Client: The target is a PhoU domain-containing protein from Bacillales, with this sequence: MFKLTNFSNEVQTIERDLLSMGEEVLHQMEQIKDVFFMPNKDANVLIQQDETIDAFDHQIHRSILHLISLQQPLPEELKTLTTTMRMAREFERMGDQVVNVAELKKELDVEDLRPYVSASFVDGYRKMQWLSTDMLTRTLESMKGKSYPSVKDVEHQDEDVDALFFFLQQQIIHDMKATPQHIEKLAPLFLAIRYVERMADHVVNINRRLSENELDRR

My starting nanobody, numbered sequentially along its chain, is: QVQLQESGGGLVQPGGSLRLSCAASGFRAIEWWASWVRQAPGEGREWVSSIFKRMVLIYYADSVKGRFTIARDNVKNTLYLLMDSLKSDDTAVYYCAKHPIESSYYYFQSYWGQGTQVTVSS

In silico complex, binder last:
């Protein structure tokens, strides 16, 4: 029916909130970087910080539902809003993976895992985390309108994450065979690499939603 | 179909050197994650080295680090293992392996060569 004159401004506010949510996810991913290999990282602080990501998710959903109920968006406007909600969900799920890594560090109750794992595992894990954070960094730059990795470029980075994931699985098994007395320290690392792989999957999903929305707005 | 053929094995004295080659054929050989794996008599398979061409990453087992070098020739589609300062513990059948990763589906099947024997004996 009628659109309020500030509809575009409210959509822009929601899009800024989504970007802020993504920046918070990146910040938290950087904080769990090396969490298994650096003494004195406090996992409890990281677990508490996920409440901020959850709050962004709730606020974005509430703002979108409020805007839909008041202003009856056109089909194209509704598609943009629902795409924003789907992207917020992906960011929230990335926050869940960060919490999962932090909780795993807490359960292991070891300040530094380097004495228990091969150097190849440490380097490969760091590379895997770096790829996941680089994928998100490029995605956030695209959301700011700066540079645009294609969905294909991000999918290639995800293939590299997948390759490292399977290499690291093999390295955990190799280390278990070499030092079976360390199995309790090594077995949880299967989950750690899975959580990082899931973070990369969520970034791919965000890029697919962003690419679809960019084509529609052109 | 992917096919892998190792060559360059043989008998060598301790402290000697060998270069193993793995010729690859198939449509995906050049873009893949590849490894050298060895198996001594009565032992399980032991990972030796891996190369990730696209990421420019190279990893070695601790037992061979500093003595072995993995390399690729993209023009010849050949994987190499340069082995220096060989020890009796290096005696094994050496295999090259291709580890294809499919980003959208379930193609985690490794392809193996026939193996080449390396014997380090005085």
């Amino acid at each position: 029916m009628f659109k309020l004159t500030n509809f575009s401004n409210e959509v822009q506010t929601i899009e800024r909130d989504l970007l802020s949510m993504g920046e918070e996810v990146l910040h938290q991913m950087e904080q769990i970087k090396d969490v298994f290999f650096m003494p004195n990282k406090d996992a409890n602080v990281l677990i508490q910080q996920d409440e901020t990501i959850d709050a962004f998710d709730h606020q974005i959903h509430r703002s979108i539902l409020h805007l839909i109920s008041l202003q009856q968006p056109l089909p194209e406007e509704l598609k943009t809003l629902t795409t924003t909600m789907r992207m917020a969900r992906e960011f929230e799920r990335m926050g869940d993976q960060v919490v999962n890594v932090a909780e795993l560090k807490k359960e292991l109750d070891v300040e530094d895992l380097r004495p228990y794992v091969s150097a190849s595992f440490v380097d490969g894990y760091r590379k895997m985390q770096w790829l996941s954070t680089d994928m998100l960094t490029r995605t956030l730059e695209s959301m700011k309108g700066k540079s645009y990795p294609s969905v294909k470029d991000v999918e290639h980075q995800d293939e590299d994450v997948d390759a490292l994931f399977f290499f690291l699985q093999q390295q955990i098994i190799h280390d278990m065979k070499a030092t079976p007395q360390h199995i309790e320290k090594l077995a949880p690392l299967f989950l750690a690499i899975r959580y990082v792989e899931r973070m990369a999957d969520h970034v791919v999903n965000i890029n697919r939603r962003l690419s679809e929305n960019e084509l529609d707005r052109r | 179909q992917v096919q892998l053929q190792e060559s360059g094995g043989g008998l060598v004295q301790p402290g000697g050197s060998l270069r193993l080659s793995c010729a690859a054929s198939g449509f995906r050989a050049i873009e893949w994650w590849a490894s050298w794996v060895r198996q001594a008599p009565g032992e399980g398979r032991e990972w030796v080295s891996s190369i990730f061409k696209r990421m420019v990453l190279i990893y070695y087992a601790d037992s061979v680090k500093g003595r072995f070098t993995i390399a690729r020739d993209n023009v010849k589609n050949t994987l190499y293992l340069l082995m220096d300062s060989l020890k009796s513990d290096d005696t094994a059948v050496y295999y090259c392996a291709k580890h294809p990763i499919e980003s959208s589906y379930y193609y985690f099947q490794s392809y193996w060569g026939q193996g080449t024997q390396v014997t380090v004996s005085s």

Consultant: All the structures and binding effects I describe are predicted by computation, not measured in a laboratory.

Client: Estimate whether F108E improves, impairs or maintains binding.

Consultant: It is predicted to impair binding severely. F108, in the binder's CDR3 loop, rests against the target's F166, and with glutamate there the candidate has no reliable predicted binding mode. A charged carboxylate is probably a poor partner for that aromatic ring. The starting design remains our baseline.

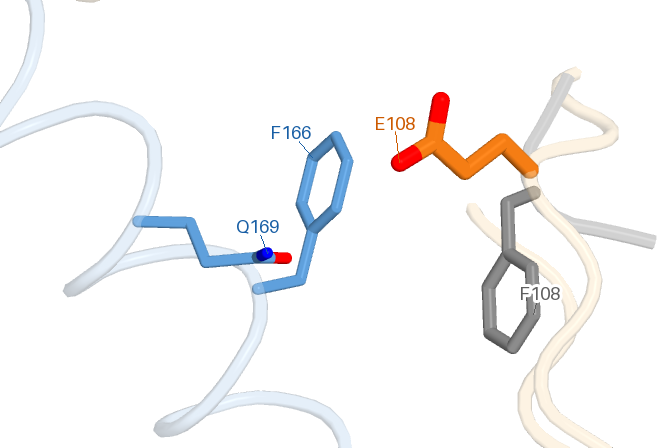
F108E near the target's F166 and Q169, with the old side chain in gray, the new one in orange and target residues in blue. In every panel, a dashed line is a polar contact in that particular model; some don't hold up in repeat predictions, and the text doesn't count them.

Client: Would ordering R54F give me a better binder than I have now?

Consultant: No, a far worse one is predicted. R54, in CDR2, forms salt bridges with the target's E159 and D160. Phenylalanine offers bulk but no charge to pair with these acids, which may be why no convincing complex emerges.

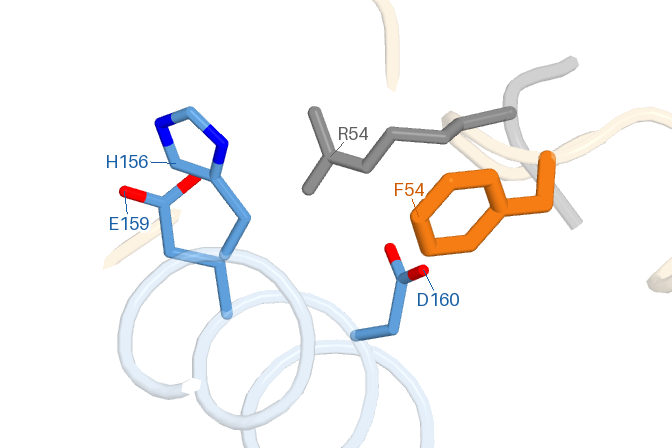
R54F beside the target's H156, E159 and D160.

Client: Which direction does the affinity move with F52V?

Consultant: Sharply downward, in the prediction. F52, in CDR2, sits against a hydrophobic patch formed by the target's A163, L164 and F167. With valine, the binder's placement becomes uncertain. Valine is also hydrophobic, but presumably too short to cover the patch.

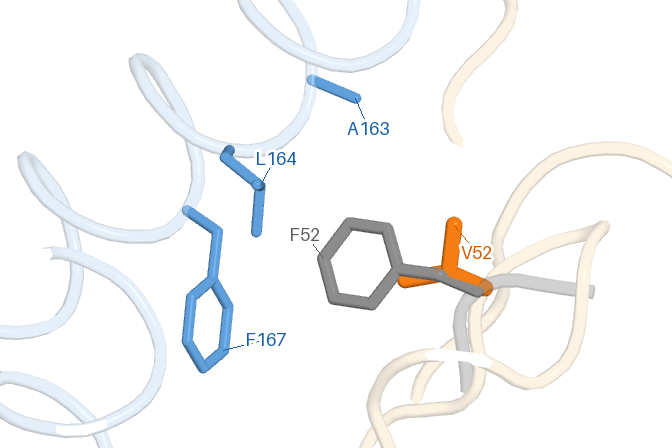
F52V laid onto the baseline's pose, with the target's A163, L164 and F167.

Client: Does R54H weaken the interaction with the target?

Consultant: Yes, it is predicted to weaken it greatly. The baseline's salt bridges to the target's E159 and D160 give way to a poorly defined complex. Histidine is shorter than arginine and mostly uncharged at neutral pH, so it probably cannot serve the acidic pair in the same way.

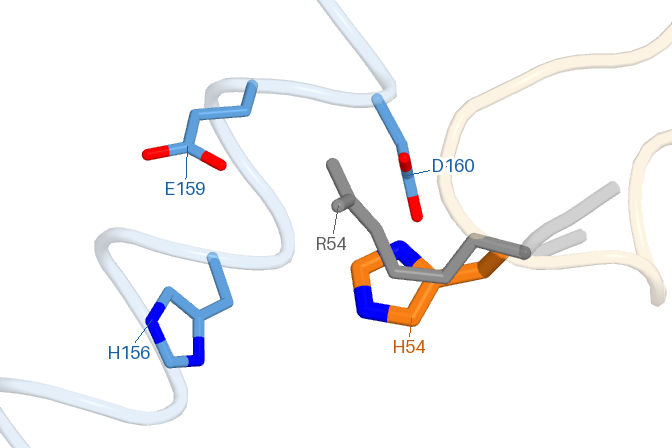
R54H with the target's H156, E159 and D160.

Client: Is I101H expected to improve, impair or maintain binding?

Consultant: It is predicted to improve binding. I101, in CDR3, only grazes the target's E159 and D162, whereas histidine settles against E159. A polar ring plausibly suits this acidic surface better than a purely hydrocarbon side chain, though no salt bridge is modelled for it. I101H joins the baseline.

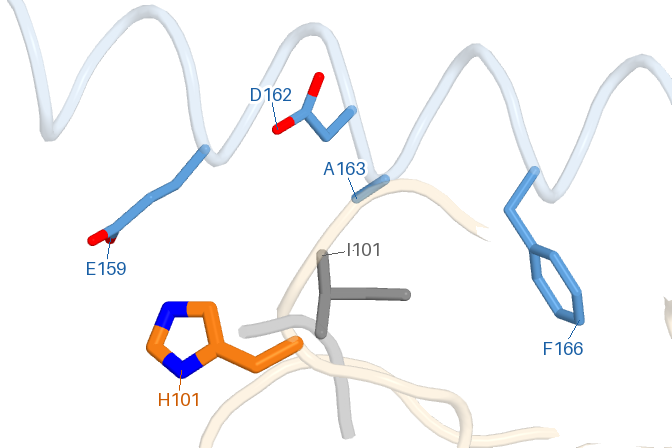
I101H near the target's E159, D162, A163 and F166.

Client: Would adding Y59A give me a better binder?

Consultant: No, I expect a much worse one. Y59, in CDR2, lies against the target's S120, D123 and F167 and hydrogen-bonds to D123. Alanine has neither the ring nor the hydroxyl, which likely explains why this candidate finds no dependable position on the target.

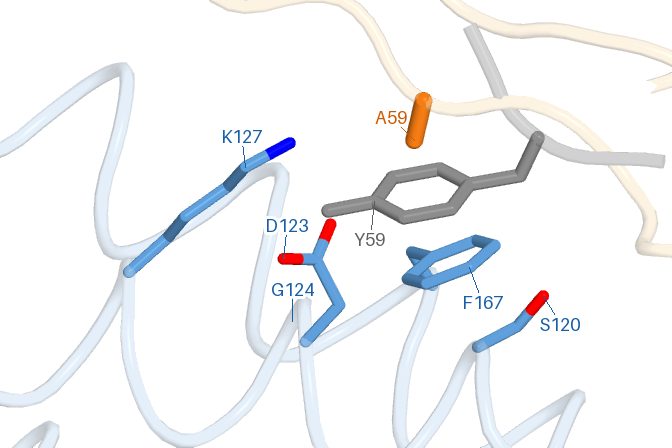
Y59A with the target's S120, D123, G124, K127 and F167.

Client: Which way does the affinity go with P100R?

Consultant: The predicted affinity falls steeply. P100, in CDR3, has no consistent contact with the target, yet with arginine the whole binding arrangement is in doubt. Lost contacts at this position cannot explain that. Perhaps a long, charged side chain is hard to accommodate in this part of the loop.

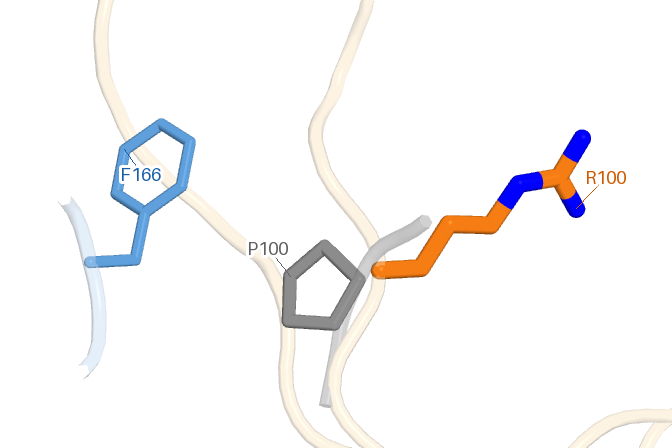
P100R shown with the target's F166.

Client: Does W33G weaken the interaction?

Consultant: Yes, the modelled interaction is far weaker. In the baseline, W33 of CDR1 leans on the target's A163, F166 and F167. Glycine removes the entire side chain, and no trustworthy complex remains. The broad indole ring probably supplies much of the cover for this nonpolar surface.

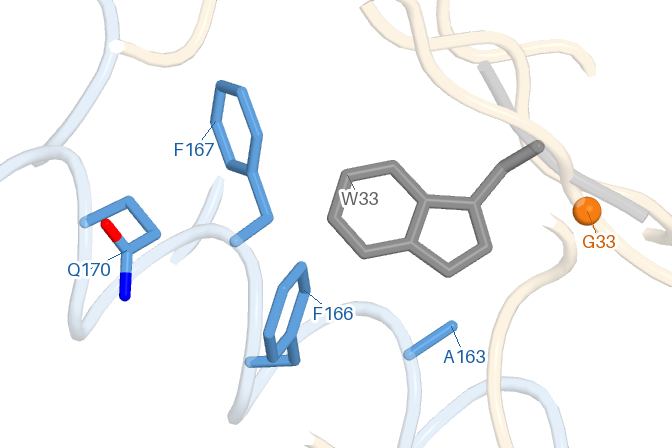
W33G beside the target's A163, F166, F167 and Q170.

Client: What is your estimate for Y59T: improved, impaired or maintained?

Consultant: Heavily impaired, by prediction, with no clear way for the binder to dock. Threonine keeps a hydroxyl, but holds it close to the backbone. I infer that it can neither reach the target's D123 as tyrosine does nor replace the ring against S120 and F167.

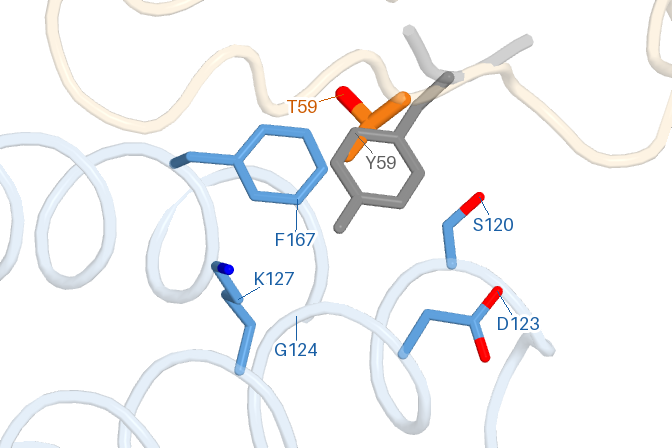
Y59T with the target's S120, D123, G124, K127 and F167.

Client: Would ordering P100V get me a better binder?

Consultant: Yes, a better binder is predicted. Neither proline nor valine touches the target steadily, so the effect appears indirect. The binder's F108 gains contacts with the target's D162 and A163, while its W33 loses contact with the target's F166. Exchanging proline's constrained ring for a compact, uncharged side chain may let CDR3 sit more favorably. The baseline now carries I101H and P100V.

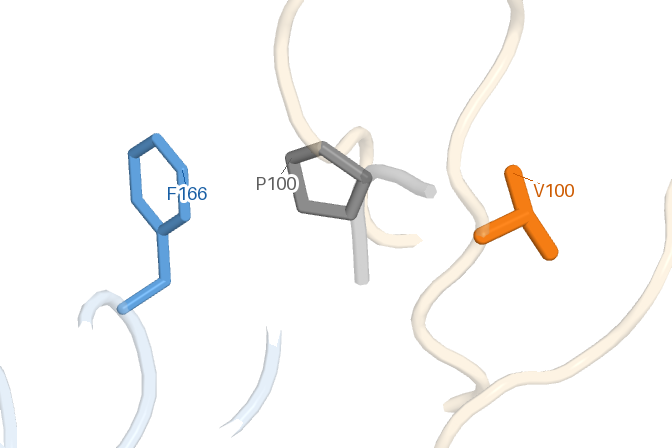
P100V shown with the target's F166.

Client: On this baseline, which direction does the affinity move with F52V?

Consultant: Far downward again, by prediction. The binder's F52 still covers the target's A163, L164 and F167, and valine again leaves the complex unresolved. The CDR3 substitutions apparently do not compensate for losing this ring.

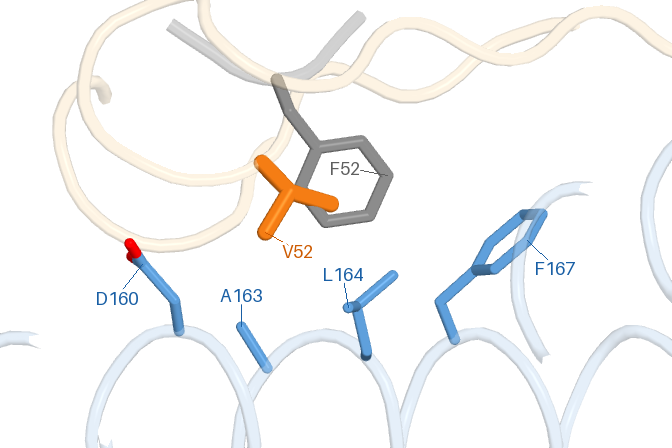
F52V near the target's D160, A163, L164 and F167.

Client: Does Y59W weaken the binder's hold on the target?

Consultant: Yes, drastically in the prediction. In this baseline, Y59 fits against the target's S120, D123 and F167, though without the earlier hydrogen bond. Tryptophan yields no credible fit. Being aromatic seems insufficient here, and the larger double ring may crowd a space that suits tyrosine.

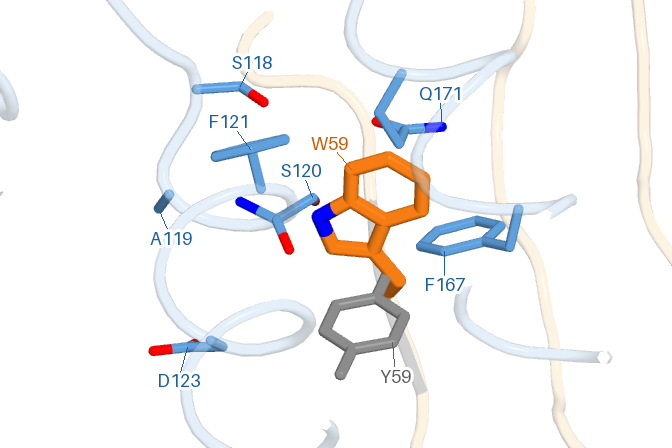
Y59W laid onto the baseline's pose, with target residues including S120, D123, F167 and Q171.

Client: Estimate whether F52N improves, impairs or maintains binding.

Consultant: It is expected to impair binding greatly. Asparagine puts a small polar amide where phenylalanine meets the target's A163, L164 and F167, and the binder can no longer be placed with any assurance. Together with valine, this suggests that the patch needs both size and hydrophobicity.

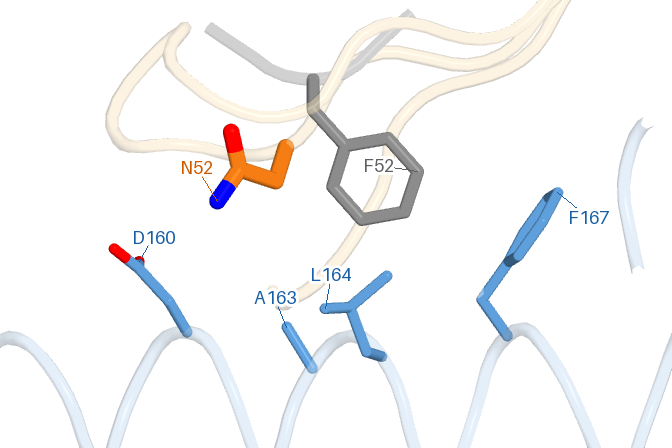
F52N beside the target's D160, A163, L164 and F167.

Client: Would I get a better binder by ordering W33S?

Consultant: No, the prediction is a far worse one. Serine trades tryptophan's packing against the target's A163 and F167 for a hydrogen bond to D160, and the binder shifts. Its W32 leaves the target's E159 and D160, and its framework residue W47 exchanges the target's H174 for Q170. The binder's R54 and M55 also gain packing against the target's D160 and K127, respectively. These new contacts seem unable to repay the loss of a large aromatic surface.

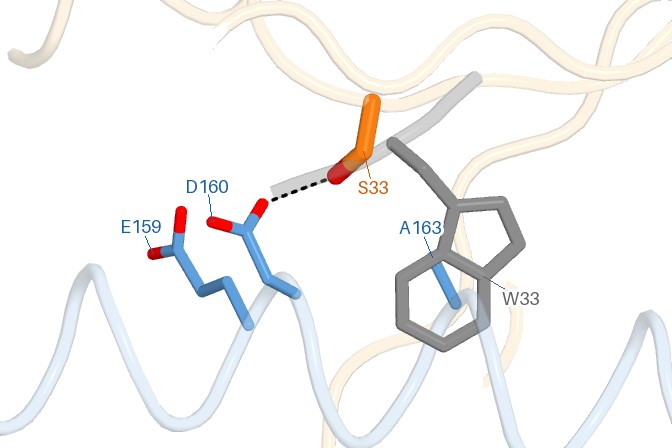
W33S with the baseline binder laid onto the new pose, showing the target's E159, D160 and A163.

Client: Where does the affinity go with M55G?

Consultant: Downward, though the computed drop is more moderate. M55, in CDR2, lies along the target's D160 and L164, while glycine makes no lasting contact. CDR1 adjusts too: W32 moves from the target's E159 and D160 to D162 and F166, and the binder's W33 swaps the target's A163 for F166. Methionine probably adds useful cover at the edge of the hydrophobic patch.

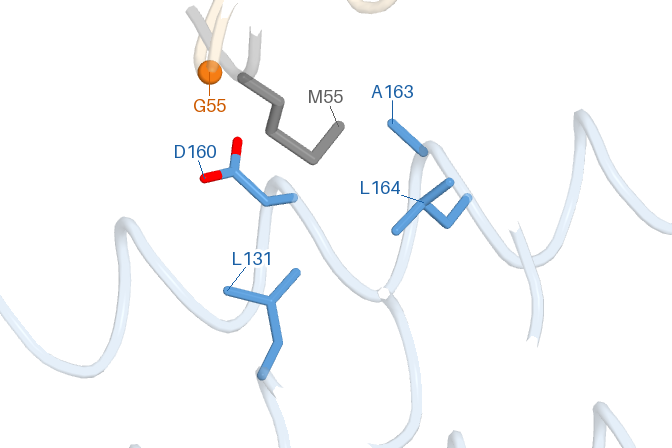
M55G near the target's L131, D160, A163 and L164.

Client: Does R54G weaken the interaction?

Consultant: Yes, a large weakening is predicted. In this baseline, R54 forms salt bridges with the target's E159 and D160, rests against H156 and hydrogen-bonds to that residue's backbone. Glycine keeps none of this. The binder's W32 also loses the target's D160, while its W33 picks up the target's F166. All three replacements for R54 point to a need for both reach and positive charge.

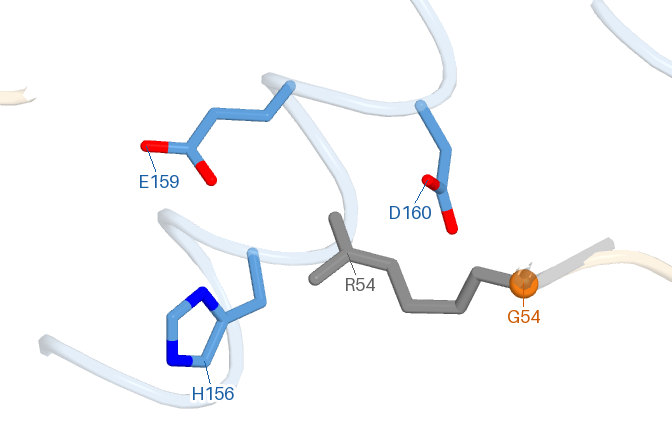
R54G with the target's H156, E159 and D160.

Client: Do you expect M55R to improve, impair or maintain binding?

Consultant: It is predicted to impair binding badly. Methionine's contacts with the target's D160 and L164 give way to an ill-defined complex. Although D160 could pair with a positive charge, the target's L164 is nonpolar and its nearby K127 is itself positive, so arginine may be poorly accommodated.

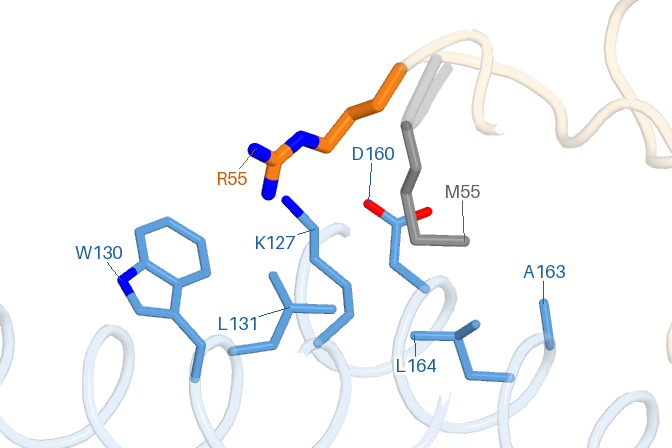
M55R laid onto the baseline's pose, with target residues including K127, L131, D160 and L164.

Client: Which candidate comes out best overall?

Consultant: The baseline carrying P100V and I101H. It is predicted to bind far better than the starting design, and its interface is modelled with confidence. Its sequence is: QVQLQESGGGLVQPGGSLRLSCAASGFRAIEWWASWVRQAPGEGREWVSSIFKRMVLIYYADSVKGRFTIARDNVKNTLYLLMDSLKSDDTAVYYCAKHVHESSYYYFQSYWGQGTQVTVSS

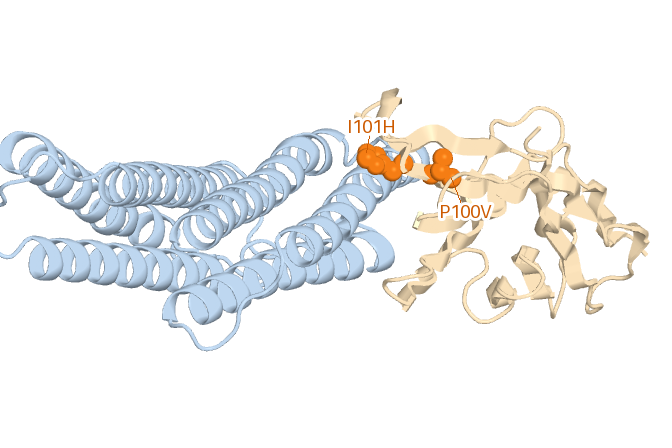
The whole final complex, with the target in pale blue, the binder in pale orange and the side chains changed by P100V and I101H as orange spheres.

Client: What does this target want from a binder?

Consultant: The predictions favor aromatic cover over the helical surface formed by the target's A163, L164, F166 and F167. The binder's W33, F52, Y59 and F108 provide it, and every replacement tried at those positions fares far worse. The binder's W47 and S50 also touch the target's F167, but no candidate tests their importance.

Next to that patch, the target's acidic E159 and D160 favor a long, positive side chain, supplied by the binder's R54. At binder position 55, flexible, nonpolar methionine is preferred to glycine or arginine. In CDR3, the predictions favor histidine at 101, against the target's E159, and valine at 100, which seems to help indirectly.

They argue against shrinking the aromatic residues at binder positions 33, 52 and 59, enlarging Y59 to tryptophan, or giving up the arginine at 54. Charge appears useful only in the right place, since glutamate at 108 and arginine at 55 or 100 each carry a large predicted cost.